Student: The site on this MerR family transcriptional regulator is largely helical, with aromatic and aliphatic side chains lying among polar and charged ones. How does a binder cover the greasy parts while keeping the polar groups satisfied?

The target is: MLTVTQMAKHHNISRTTILYYERAGLLLPAYRSDNGYRWYGDKESKRLEVIMAYRSFGIPITDIMPLLDHQDDMTQESILRNQFNALENEIQRLRQQQNAIVMLLKQPTLLEQNMVTKARWVEIMKAAGLNEQDMQNWHKQFEKMEPDAHQEFLESLSIDAEEISEIRAWSKA

The starting 77-residue minibinder is: SAEEREAEREVERLRARMTPQQREVLGQVAERYGDHIAVALLAMLASKLGRADLMPLFVRNMPAARRKIIRLYRAAQ

Modelled complex:
Amino acid sequence: MLTVTQMAKHHNISRTTILYYERAGLLLPAYRSDNGYRWYGDKESKRLEVIMAYRSFGIPITDIMPLLDHQDDMTQESILRNQFNALENEIQRLRQQQNAIVMLLKQPTLLEQNMVTKARWVEIMKAAGLNEQDMQNWHKQFEKMEPDAHQEFLESLSIDAEEISEIRAWSKA
Amino acid sequence: SAEEREAEREVERLRARMTPQQREVLGQVAERYGDHIAVALLAMLASKLGRADLMPLFVRNMPAARRKIIRLYRAAQ
Repeated sequence: MLTVTQMAKHHNISRTTILYYERAGLLLPAYRSDNGYRWYGDKESKRLEVIMAYRSFGIPITDIMPLLDHQDDMTQESILRNQFNALENEIQRLRQQQNAIVMLLKQPTLLEQNMVTKARWVEIMKAAGLNEQDMQNWHKQFEKMEPDAHQEFLESLSIDAEEISEIRAWSKA
Repeated sequence: SAEEREAEREVERLRARMTPQQREVLGQVAERYGDHIAVALLAMLASKLGRADLMPLFVRNMPAARRKIIRLYRAAQ
């Protein structure tokens, strides 16, 4: 049996956090002694571990009780799916913020994680079901219709000036 | 603008003629990368569908074309 202080130390959290979970109805002591001390056993320690795992997923405190006390797979799945979608939305929002900051700083090196190199561009084409002939035809059309934009696109792939000149010369043939 | 709306209409018409694989890659690329990459892929797919003539329209209206690709992609999810 552990006191609140011993429970907090054992699980590497604050006493305040344990008392917060009690106020929320998630974790109760096994019993309280005559002097008012809270005492926690193995059952309470295991329950705390499960609470901490769900909290580490970002699940709101109000959703944790249904996860702890029910046997309904549909309710558990719904809560977890909602949290996964919330995390995906937050990831997209944070990426948009990063892109906005890079635009303000005008520093291409901050975009390295989102840059498209020549190799990555070839991978994208293959994923779309486009072959080498499709790419060659497109380069010829691009050079014919929009030569300045063709130059700018090739520069965006971090291709050096000599190779760009060779590609454009071949595209004119 | 009227030219932006034309670009959006042509994106929608082209996407209707694409394979599911092409639509998926185009949508993912448009969400992940910037205007130039999204429009380059759009123009290449347009060329494969016999609409290389649309390249100048998309080049002049890159943000509108990219936004339309993303809207259609998300609506289909």

Tutor: Take it step by step, comparing each variant with the parent, the best design so far. All structures and outcomes here are computed, not measured. Residues numbered above 100 are the target's, and the rest are the binder's.

Student: L45, in binder helix 3, rests against target L130. Which direction does binding move with L45M?

Tutor: Nowhere; predicted binding stays about flat, and the parent stands. Methionine leaves L130 and only grazes A128, while binder Y33 loses contact with N114. Neither lost contact seems decisive.

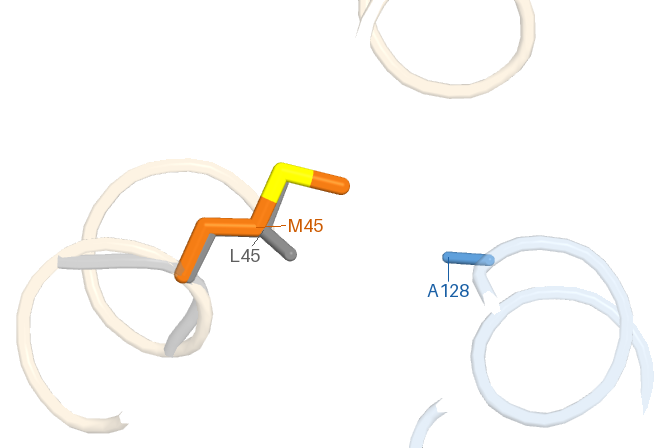
L45M near target A128, with the old binder laid onto the new pose, the old side chain gray, the new one orange and the target residue blue. Only one of the repeated predictions is pictured each time, with dashes for its possible hydrogen bonds; the text follows the consensus of the predictions, so the two can differ.

Student: D53, in helix 4, just brushes target M145. How would D53L change the interaction?

Tutor: It is predicted to weaken it greatly, so aspartate stays. The variant cannot be placed reliably on the target, and the slight original contact does not explain so large a loss.

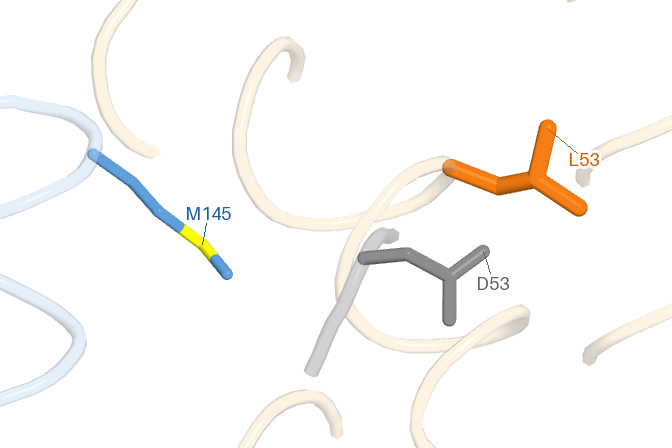
D53L near target M145, with the variant laid onto the earlier design's pose.

Student: V29, in helix 2, sits against target I124. Rate V29L as a modification.

Tutor: Harmful, by prediction, so we keep valine. Leucine still meets I124, but binder L41 loses its own contact there, and Y33 loses its hydrogen bond to R120. Leucine branches farther from the backbone, a shape that may disturb its neighbours.

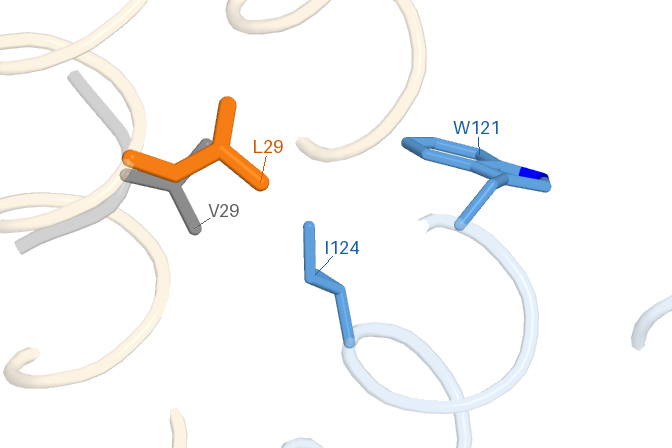
V29L with target W121 and I124.

Student: S47, in helix 3, hydrogen-bonds to target Q141. Does the S47T variant bind less or more avidly than the parent?

Tutor: More avidly, as modelled, and it becomes the parent. Threonine lies against Q141 without that hydrogen bond. Its extra methyl group probably offers packing worth more than an exposed bond that competes with water.

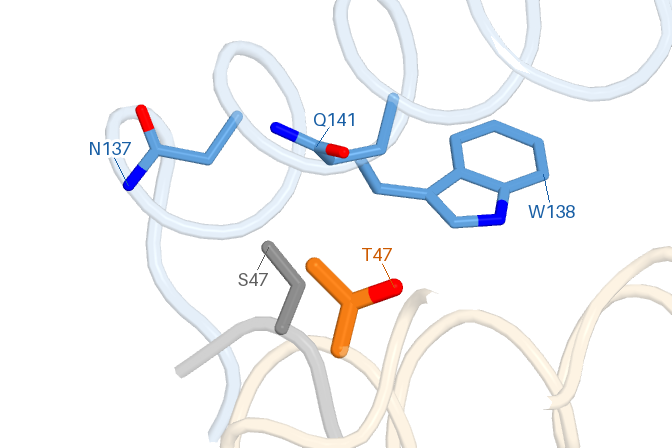
S47T with target N137, W138 and Q141.

Student: In this parent, L45 still touches target L130. If L45M were made here, would you call the result stronger or weaker?

Tutor: Neither; predicted binding is comparable, and leucine stays. Methionine again trades L130 for a glancing touch on A128. Binder T47 gains contact with N137, to no clear benefit.

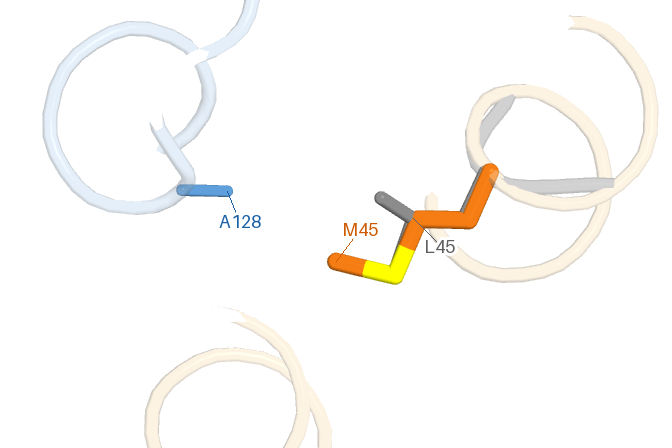
L45M near target A128, with the old binder laid onto the new pose.

Student: K48, in helix 3, lies along target L130 and D134 and forms a salt bridge with the latter. Does K48M weaken or strengthen the grip?

Tutor: It weakens the predicted grip, so lysine remains. Methionine keeps L130 but loses D134 altogether. Lysine likely suits this border because its hydrocarbon stem covers the leucine while its charged tip pairs with the aspartate.

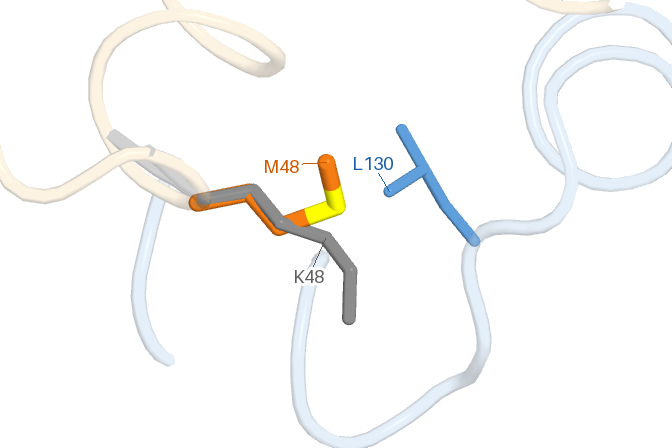
K48M with target L130, the old binder laid onto the new pose.

Student: A43, also in helix 3, scarcely reaches target W138. Which way does binding move with A43T?

Tutor: Upward, in the prediction, and T43 joins T47 in the parent. Threonine hydrogen-bonds to W138. Its hydroxyl presumably accepts from the indole NH, satisfying the polar group of an otherwise greasy side chain.

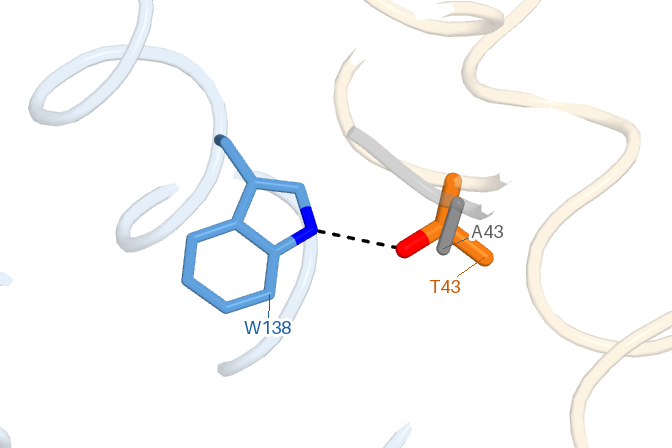
A43T with target W138.

Student: M55, in helix 4, now contacts target Q141 and F142. How would M55F change the interaction?

Tutor: The predicted strength hardly changes, so methionine stays. Phenylalanine keeps both partners and adds W138 and M145, and binder T47 regains contact with Q141. Touching more residues need not mean fitting better.

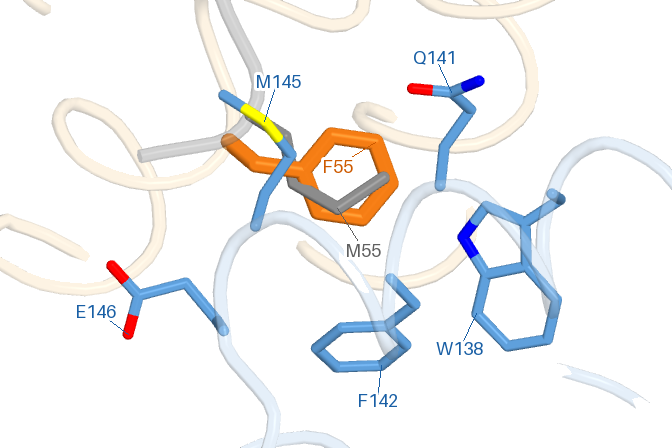
M55F with target W138, Q141, F142, M145 and E146.

Student: R60, in helix 4, only skims target E146. How do you rate R60V?

Tutor: Neutral, most likely, going by the prediction, and it is not carried forward. Valine makes no consistent contact with the target. The opposite charges of R60 and E146 apparently contribute little at such a loose approach.

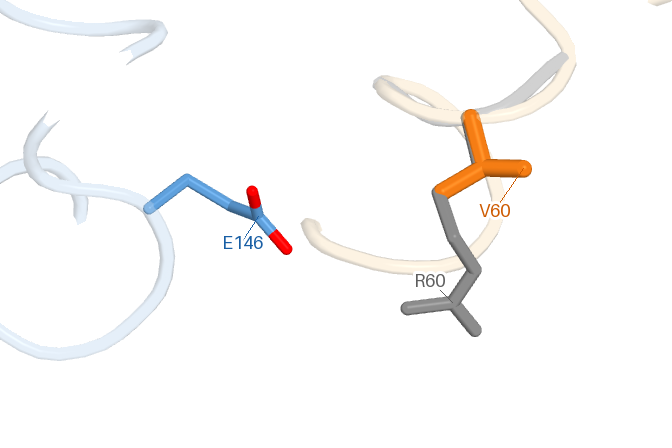
R60V with target E146.

Student: Back to V29, against target I124. Does the V29I variant bind less or more avidly than the parent?

Tutor: About equally, as computed, so valine remains. Isoleucine keeps the I124 contact. Like valine, and unlike leucine, it branches at the beta carbon, which suggests that shape matters here, although leucine is judged in an earlier parent.

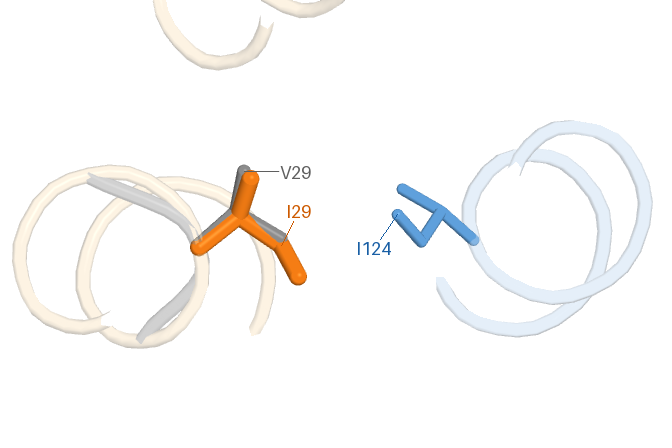
V29I with target I124, the old binder laid onto the new pose.

Student: M44, in helix 3, reaches target W121, M125, L130, M135 and W138. Would M44A make a stronger or weaker binder?

Tutor: Stronger, by prediction, and A44 enters the parent. Alanine touches only W138. Elsewhere, binder T47 settles against Q141 and M55 against M145, while L45 leaves L130. One reading is that methionine props the surfaces apart, and a small side chain lets the helices seat better.

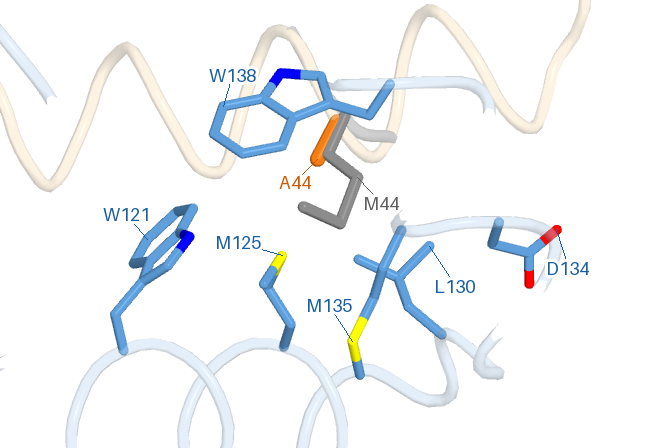
M44A with target W121, M125, L130, D134, M135 and W138.

Student: D53 still just brushes target M145. Does D53I loosen or tighten the grip?

Tutor: Neither; the modelled grip is essentially unchanged, and so is the parent. Isoleucine makes the same faint contact. Lost charge or added hydrophobicity alone therefore seems a poor explanation for D53L, though the parents differ.

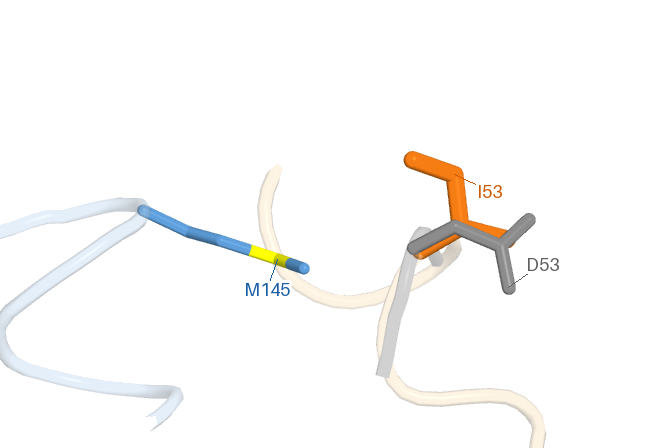
D53I with target M145.

Student: Q22, in helix 2, grazes target A128. Where does binding go with Q22M?

Tutor: It stays roughly level in the prediction, so we keep glutamine. Methionine also only grazes A128, and binder L45 recovers L130. Position 22 is probably too peripheral for a greasier side chain to help.

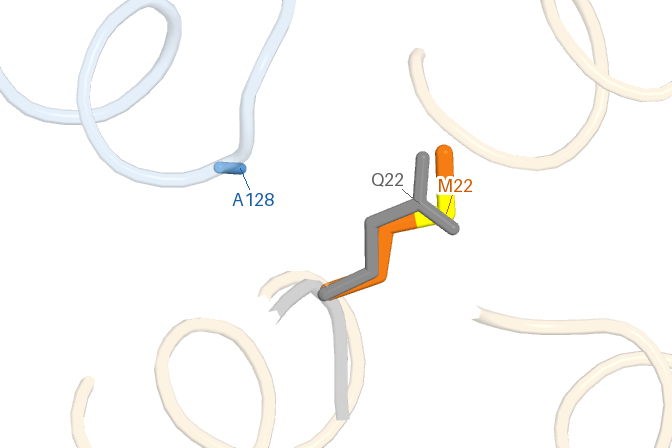
Q22M with target A128.

Student: With A44 present, M55 touches target Q141, F142 and M145. How would M55F change the interaction now?

Tutor: Its strength is expected to stay much the same, and methionine is retained. The ring adds W138 to those partners, but binder A40 loses W138, so one contact may simply replace another.

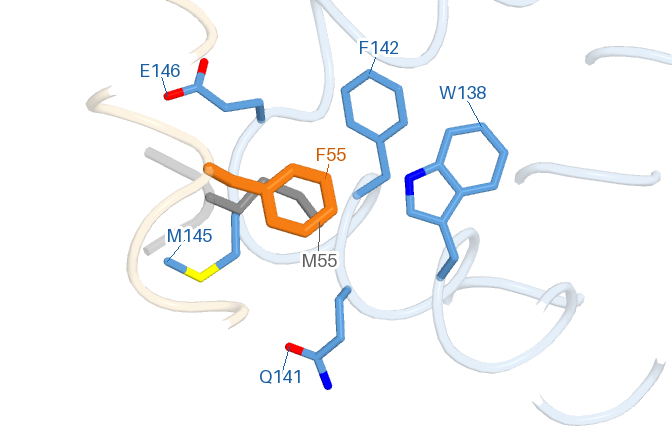
M55F with target W138, Q141, F142, M145 and E146.

Student: T43 hydrogen-bonds to target W138. Rate the substitution T43Y.

Tutor: Harmful to predicted binding, so threonine stays. Tyrosine lies against W138, Q141 and F142 and hydrogen-bonds to the Q141 backbone. Binder A40 swaps its packing against W138 for a backbone hydrogen bond to it, and V59 gains A149. Despite these additions, the large ring probably disrupts a fit around W138 that the short threonine allows.

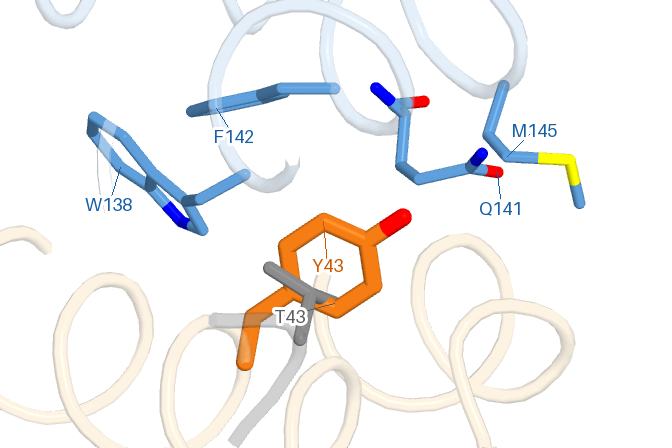
T43Y with target W138, Q141, F142 and M145.

Student: And D53, at the fringe of target M145: does the D53G variant bind less or more avidly?

Tutor: About equally, by prediction, and the parent stands. Glycine remains marginally in touch with M145, suggesting that this parent needs little from the side chain.

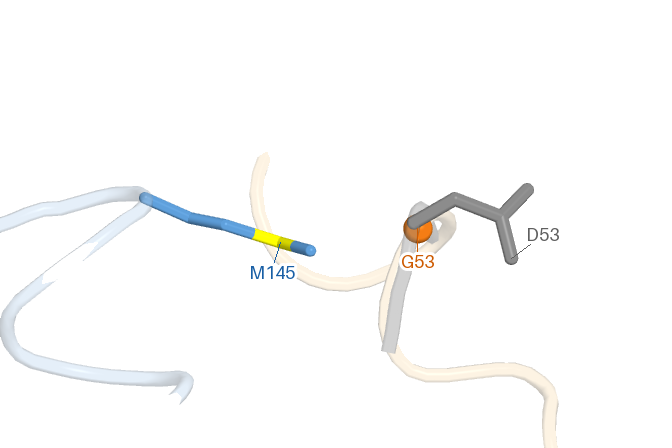
D53G with target M145.

Student: Which design ranks best overall?

Tutor: The one carrying A43T/M44A/S47T. It ranks far above the start, and its interface is predicted with confidence.

Its sequence is: SAEEREAEREVERLRARMTPQQREVLGQVAERYGDHIAVALLTALATKLGRADLMPLFVRNMPAARRKIIRLYRAAQ

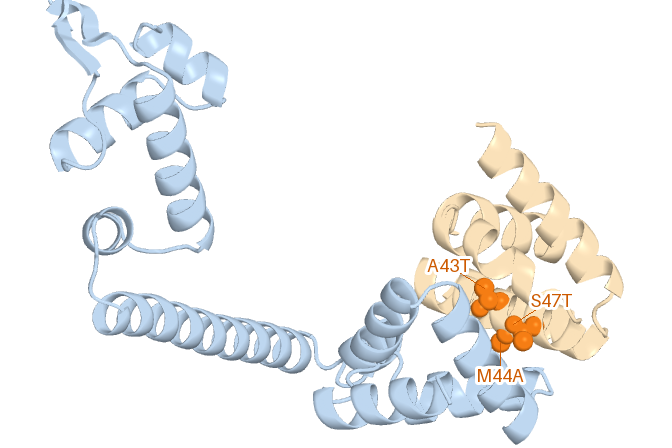
The whole final complex, with the target pale blue, the binder pale orange and the A43T/M44A/S47T side chains as orange spheres.

Student: So what does this target want from a binder?

Tutor: The predictions favor a helix 3 that fits closely against the target's aromatic residues. Binder I37, A40 and L41 together cover V116, W121, I124, W138 and F153. Nearby, V25 meets A127 and A128, Q21 hydrogen-bonds to the A127 backbone, and Y33 hydrogen-bonds to R120. In helix 4, A52, P56 and V59 line Q141, M145 and E146. No step varies these positions, so their roles rest on modelled contacts alone.

Among the varied positions, the predictions favor a small hydroxyl-bearing side chain at 43 for W138, alanine at 44, and threonine at 47 against N137 and Q141. They also favor lysine at 48 to pair with D134, and a beta-branched residue at 29 against I124. Methionine and phenylalanine serve about equally at 55, and the substitutions at 22, 45 and 60 make little difference.

They argue against tyrosine at 43, methionine at 44, losing the salt bridge at 48, and leucine at 29 or 53. At this site, the predicted gains come from compact side chains that fit, while bulkier ones add contacts without adding benefit.